A minibinder for a DUF1876 domain-containing protein

The target, a DUF1876 domain-containing protein from Actinomycetes (possibly one domain of it): MHQDKDWQLTVHISEQDRYTEAEAKLSTPNGTLTGRGVARRNPRDADVPSIGDELAVSRALSELSHGLLDAAAREISQIEHRKVRLTH

The starting binder, 67 residues long: SDDFDLDFDFDEDIEKLSDSEVKEARKKAQRIAKSLGVKITVVLNTKAALKVVIAIVKYLKAKKANS

Predicted complex (target, then binder):
Amino acid sequence: MHQDKDWQLTVHISEQDRYTEAEAKLSTPNGTLTGRGVARRNPRDADVPSIGDELAVSRALSELSHGLLDAAAREISQIEHRKVRLTH
Amino acid sequence: SDDFDLDFDFDEDIEKLSDSEVKEARKKAQRIAKSLGVKITVVLNTKAALKVVIAIVKYLKAKKANS
């Protein structure tokens, strides 16, 4: 019997004087993966704070995606390790 | 392996996509995740969000192959 699973992704944005930080957290049954992004405040863009938010979030999500790819690669490496034992 | 850092990675391929292609790729990845037992709900149509959804699918496929 198989059940659907929901994975939760949350993003927290912290706006500071000189930079914006974003942290993306993905909760899975096996644990939590995170990605962090930072965007510095551009004095020329002082009237558009959301540009810093979007850039910081984009960077956090990209880092999270790379963490997921690394996790997938580790799973594949475990499979290949088992196959090597069986083929000789 | 260090070899994959010089190959085609999905960062470069995804950055080349149009907005329409990003939306279609996201929908396809969500359908694949659902077939693997995971419902992904995404409200953002950004390239960064697409990267996360595709990475989840790749991870789910790897987990299933290792089970």

The site combined a helical face of the target, running roughly from S58 to I79, with the neighboring strand residues W7 and L26. The binder laid its third helix along this largely hydrophobic surface, while its first helix reached target S65, H66 and L69 and its strand met target W7. Every structure and binding outcome described here was predicted by computer, and none was measured. Each candidate carried one or more binder mutations and was compared with the working design, the best up to that point.

1. Y59W, in the third helix, was predicted to bind worse. The tyrosine had rested against target W7, L68, A71 and A72, and with tryptophan the complex could not be modelled reliably. Both residues are aromatic, but the larger double ring may have fitted poorly between the target's strand and helix. The starting binder remained the working design.

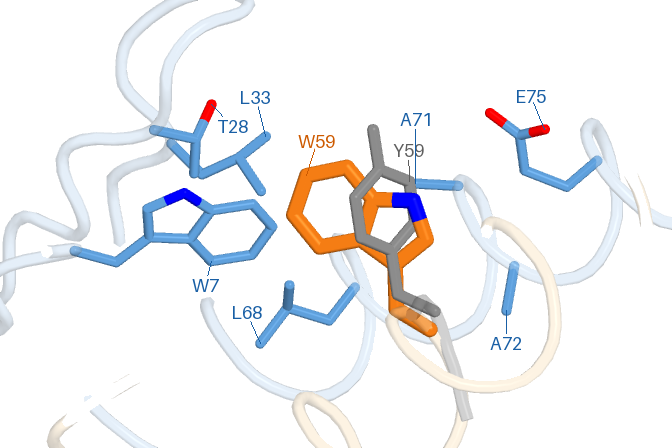
Y59W near target W7, L68, A71 and A72, with the old side chain in gray, the new one in orange and target residues in blue. Only one of the repeated predictions is pictured each time, with dashes for its possible hydrogen bonds; only those that persist from model to model count as bonds in the text.

2. With V43P in the loop after the strand and I56M in the third helix, computed binding went up. Methionine kept isoleucine's contacts with target W7, L26 and L68, and the proline grazed target L9 where valine had made no lasting contact. Binder K39 also gained a backbone hydrogen bond with target W7, and binder V42 settled against target L9. Proline restricts the backbone and may have helped align the binder's strand with the target's, although neither mutation was tested alone. Both were carried forward.

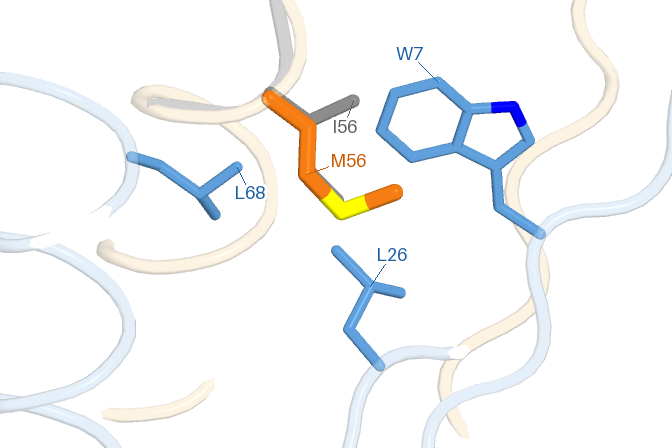
I56M beside target W7, L26 and L68.

3. K63G, near the end of the third helix, was predicted to be severely damaging. The lysine had lain against target E75 and formed a salt bridge with it, whereas the glycine variant had no dependable binding arrangement. Glycine removes the charge and the side chain and also tends to destabilize helices, so any of these effects could have contributed. K63 stayed.

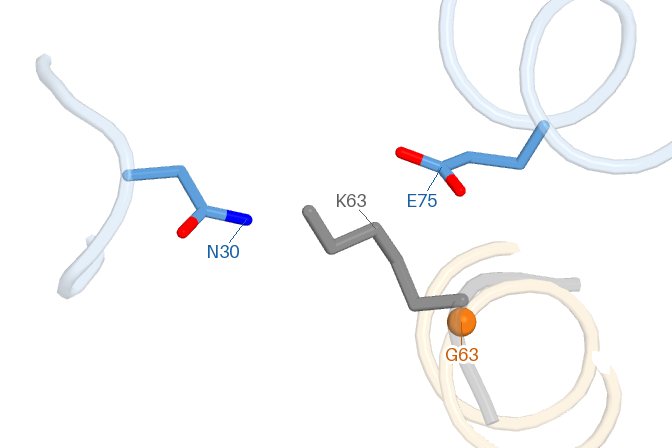
K63G with target N30 and E75.

4. Combining D11N in the first helix with T41E in the strand made the modelled interaction much weaker. Binder D11 had hydrogen-bonded to target H66, and T41 had lightly brushed target W7 and L9. No reliable complex emerged. Asparagine may be a poorer partner for histidine, and glutamate put a charge near hydrophobic residues in place of a strand-favoring threonine, but the two effects could not be separated. Neither mutation was kept.

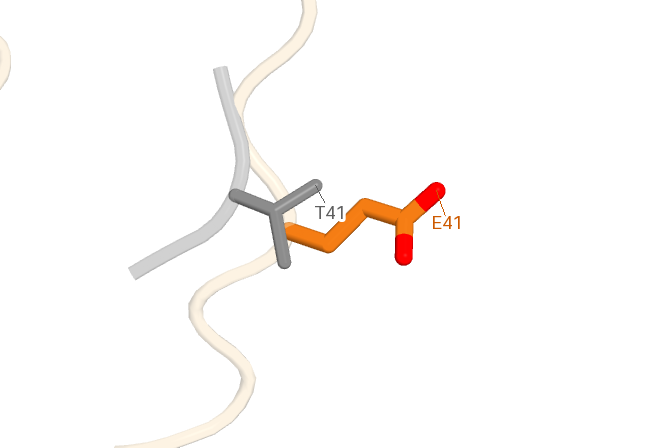
T41E, with the variant overlaid on the earlier design's pose and no target residue close enough to be drawn.

5. A55V, in the middle of the third helix, was computed to be highly unfavorable. The alanine had nestled against target S65, L68 and L69, and the valine variant could not be placed with confidence. Where two helices approach closely, even two extra methyl groups can hold them apart, and valine is also less suited to a helix. The position probably needed to stay small, and alanine was retained.

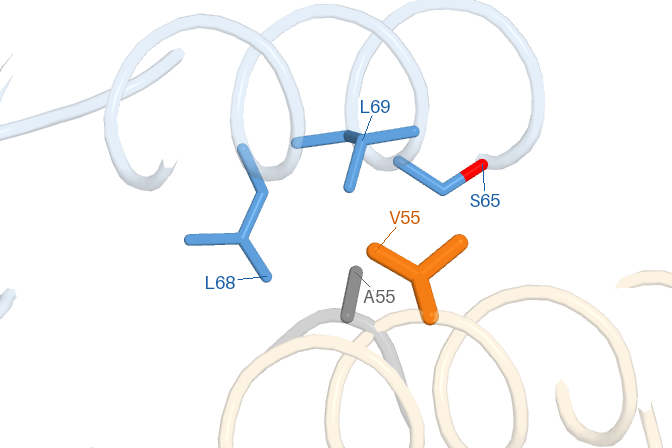
A55V facing target S65, L68 and L69.

6. The candidate carrying I32T and K34E in the second helix, with K47R and M56I in the third, was predicted to bind far better. Binder positions 32, 34 and 47 had no persistent target contacts before or after, and the restored I56 met the same target residues as methionine had: W7, L26 and L68. The differences lay elsewhere. Binder T41 gained contact with target Q8, and P43 and V52 with target L9, while binder V42 lost target L9 and Y59 lost target L68. This suggested a shift in how the binder sat against the target's strand, but the contacts did not reveal which mutation caused it. All four entered the working design.

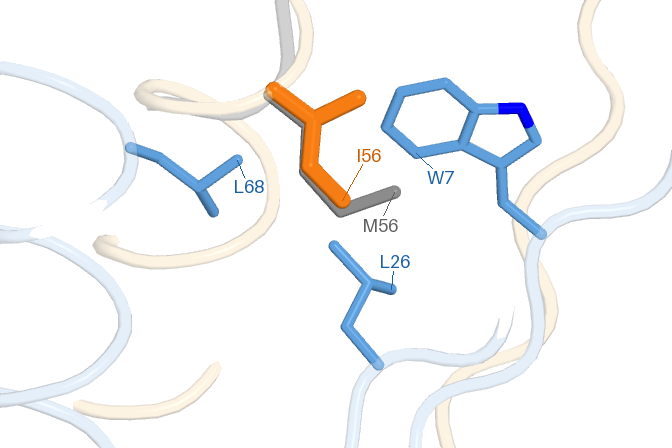
M56I beside target W7, L26 and L68.

7. Computed binding fell steeply with T32I in the second helix and N45K in the loop before the third. Neither binder position had held a regular contact with the target, yet the variant yielded no trustworthy complex. The contacts did not explain this. An effect on the binder's own shape was possible, though I32 had been compatible with a modelled complex in earlier designs. The pair was dropped.

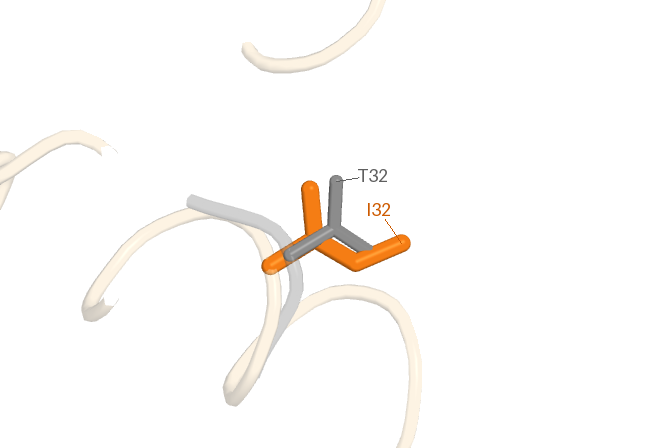
T32I, with the variant superposed on the earlier design's pose and no target residue near enough to show.

8. Together, K39M in the strand, L44T in the following loop, and A49I and A65V in the third helix were predicted to be very damaging. Binder K39 had made backbone hydrogen bonds with target K5 and W7. The others had made only glancing contacts: L44 with target V11, V57 and L61, A49 with target L61, and A65 with target I79. The variant's position on the target was uncertain. Methionine can make the same backbone bonds as lysine, so lost charge, a more polar loop or crowding at the former alanines were likelier causes, with none singled out. The working design was unchanged.

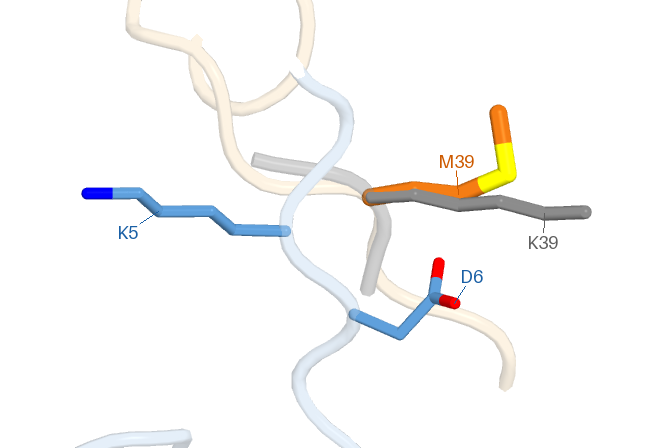
K39M near target K5 and D6, with the variant overlaid on the earlier design's pose.

9. K39R, in the strand, made the modelled interaction stronger. Arginine preserved the backbone hydrogen bonds with target K5 and W7 and added a salt bridge to target D4, although binder V52 lost contact with target S65. Arginine reaches slightly farther than lysine, and its flat, charged end pairs well with a carboxylate, which plausibly explained the gain. Because it was the only mutation, it could take the credit, and it was carried forward.

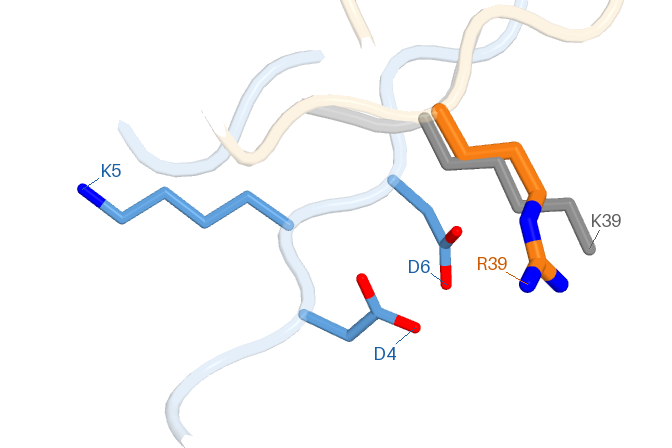
K39R with target D4, K5 and D6.

10. A candidate with D11N in the first helix and V52A, A62K and N66E in the third was predicted to bind much worse. Binder D11 had hydrogen-bonded to target H66, V52 had sat among target L9, L61 and L64, and A62 had lain against target A72, E75 and I76. Binder N66 had hydrogen-bonded to target E75 and Q78 and touched target I79. No convincing arrangement replaced these contacts. The mutations could have left a hydrophobic gap, crowded a close contact or brought like charges together, and blame could not be divided among them. None was adopted.

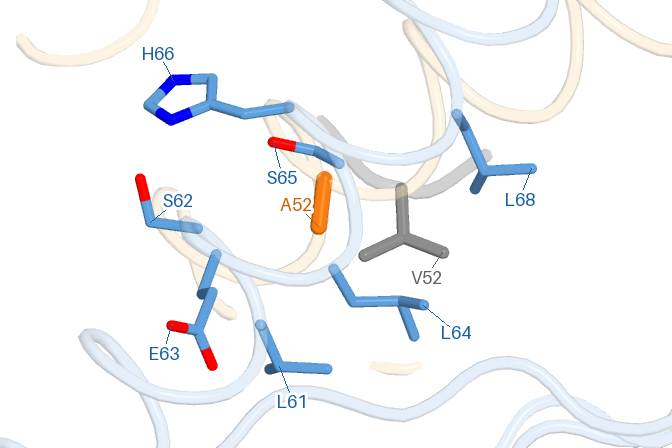
V52A near target L61, L64, S65 and L68, with the variant superposed on the earlier design's pose.

11. R39K in the strand, paired with N66E at the end of the third helix, was computed to be strongly unfavorable. Binder R39 had supplied the salt bridge to target D4, and N66 the hydrogen bonds to target E75 and Q78. The variant had no well-defined binding position. Since R39K merely restored candidate 6, which had formed a modelled complex, N66E was the likely main cause. Asparagine can donate a hydrogen bond to target E75, whereas glutamate would be expected to repel it. R39 and N66 were retained.

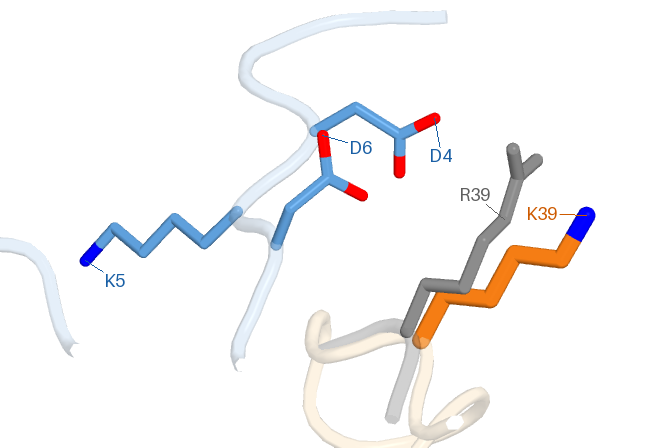
R39K near target D4, K5 and D6, with the variant overlaid on the earlier design's pose.

12. With V52T and A65G, both in the third helix, computed binding went down sharply. Threonine kept valine's contacts with target L9 and L64, but met target L61 through a hydrogen bond to its backbone instead of hydrophobic contact. Glycine, like alanine, only skimmed target I79, and binder D11 lost its hold on target H66. The new hydrogen bond evidently did not compensate. A hydroxyl among leucines or a glycine loosening the helix end could each have been costly, and both mutations were discarded.

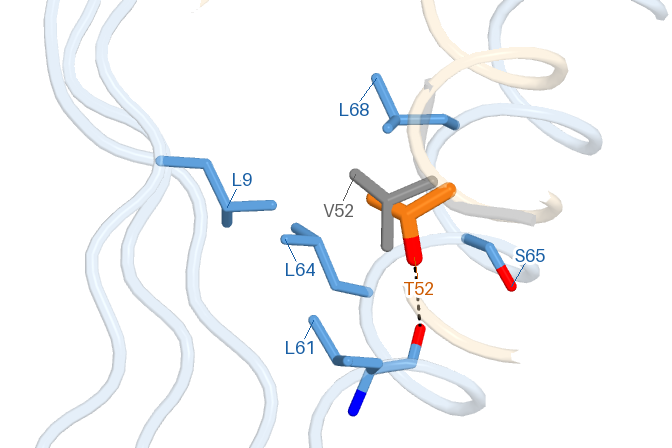
V52T among target L9, L61, L64, S65 and L68.

13. K51H and L60F, both in the third helix, together made the modelled interaction far weaker. Binder K51 had been at the fringe of target S62 and S65, while L60 had leaned on target W7. The variant could not be positioned reliably. A rigid phenyl ring may have crowded the tryptophan, but the shorter, mostly uncharged histidine could also have mattered. The working design stood.

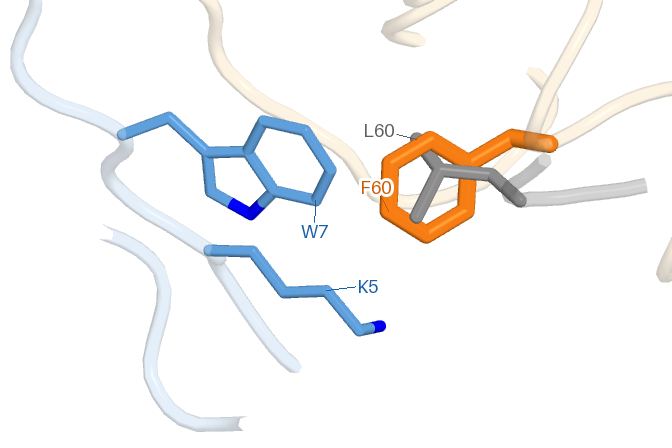
L60F next to target K5 and W7.

14. K58A, in the third helix, was predicted to bind far worse. The lysine had lain against target L69, whereas alanine made only faint contact with target L69 and A72. Binder V52 regained contact with target S65, without rescuing the result. Lysine has a long hydrocarbon stem beneath its charge, and that stem probably covered the leucine in a way alanine could not. K58 was kept.

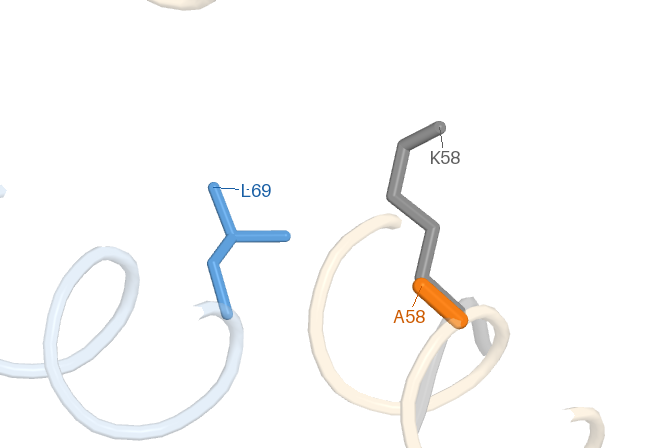
K58A beside target L69.

15. R39Y and I40S in the strand, along with A48D and A55V in the third helix, were predicted to be heavily damaging. Binder R39 had bonded to target D4, K5 and W7, and I40 had just reached target W7. Binder A48 had rested against target S58 and L61, and A55 against target S65, L68 and L69. No credible complex was obtained. A55V had already been very unfavorable alone in the predictions, so this candidate said little about the other mutations, although tyrosine could not form the salt bridge and aspartate placed a charge beside a leucine. All were left behind.

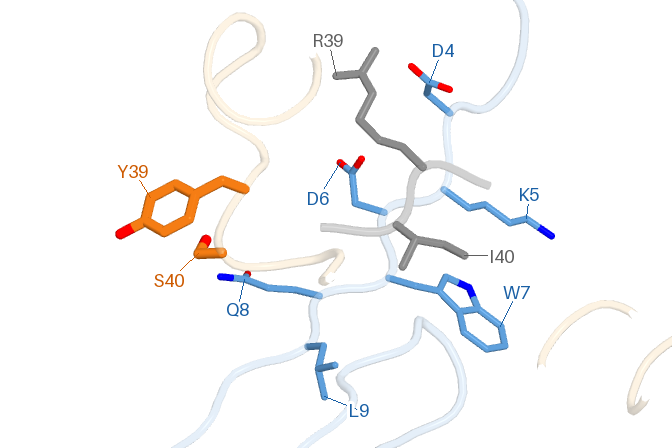
R39Y and I40S along target D4 to L9, with the variant superposed on the earlier design's pose.

16. Computed binding dropped greatly with G37F, in the loop before the strand, and A55L, L60F and K63Y in the third helix. Binder G37 had made a backbone hydrogen bond with target K5, and A55 had fitted against target S65, L68 and L69. Binder L60 had touched target W7, and K63 target E75. With bulkier residues at all four positions, the binder's placement became uncertain. The result was consistent with limited room at position 55, though it isolated no cause. The working design was unaltered.

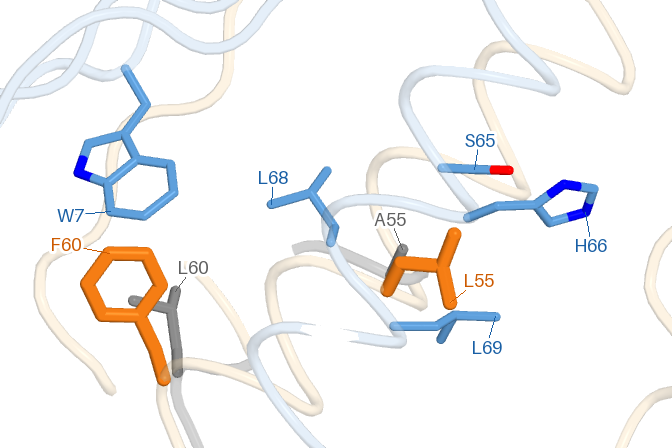
A55L and L60F near target W7, S65, L68 and L69, with the variant overlaid on the earlier design's pose.

17. V38A in the strand and A48L in the third helix were computed to be very unfavorable as a pair. Binder V38 had lain against target W7, and A48 against target S58 and L61. The variant gave no reliable complex. Shrinking the valine may have uncovered the tryptophan, while enlarging the alanine may have pushed the helices apart, and either could have sufficed. Neither was carried forward.

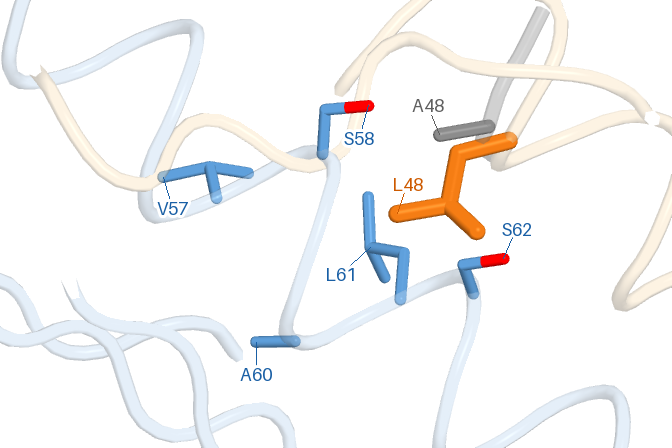
A48L near target V57, S58, L61 and S62, with the variant superposed on the earlier design's pose.

The best design overall was candidate 9: SDDFDLDFDFDEDIEKLSDSEVKEARKKAQRTAESLGVRITVPLNTRAALKVVIAIVKYLKAKKANS

It differed from the start by I32T, K34E, K39R, V43P and K47R, with position 56 back at isoleucine. It was predicted to bind far better than the starting binder, and its interface was modelled with confidence.

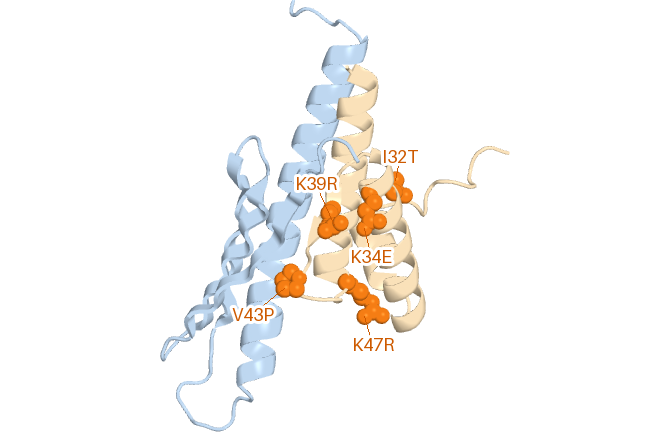
The whole final complex, with the target in pale blue, the binder in pale orange and the side chains that differ from the start as orange spheres.

For this target, the predictions favored a closely fitting helix alongside a paired strand. In the binder's third helix, small residues at 48, 55 and 62 lay against the target's helix, with the clearest evidence for alanine at 55. Hydrophobic V52 and I56 covered target L9, L26, L61, L64 and L68, while binder V38, I56, Y59 and L60 surrounded target W7. Methionine made the same contacts as isoleucine at 56, but tyrosine was preferred to tryptophan at 59. Binder G37, R39 and T41 made backbone hydrogen bonds along target K5, W7 and L9, and binder P43 lay against target L9.

Around this core, the predictions favored arginine at binder position 39 to reach target D4, a long side chain at 58 to cover target L69, lysine at 63 beside target E75, and a neutral hydrogen-bonding residue at 66 for target E75 and Q78. Binder D11 paired with target H66, though it was never mutated alone. The changes to avoid were extra bulk at 55 or 59, cutting back the lysines at 58 or 63, and a negative charge at 66. Smaller or polar residues at 52, and larger ones at 48, 60 or 62, were also associated with weaker predicted binding, but only in combination with other mutations.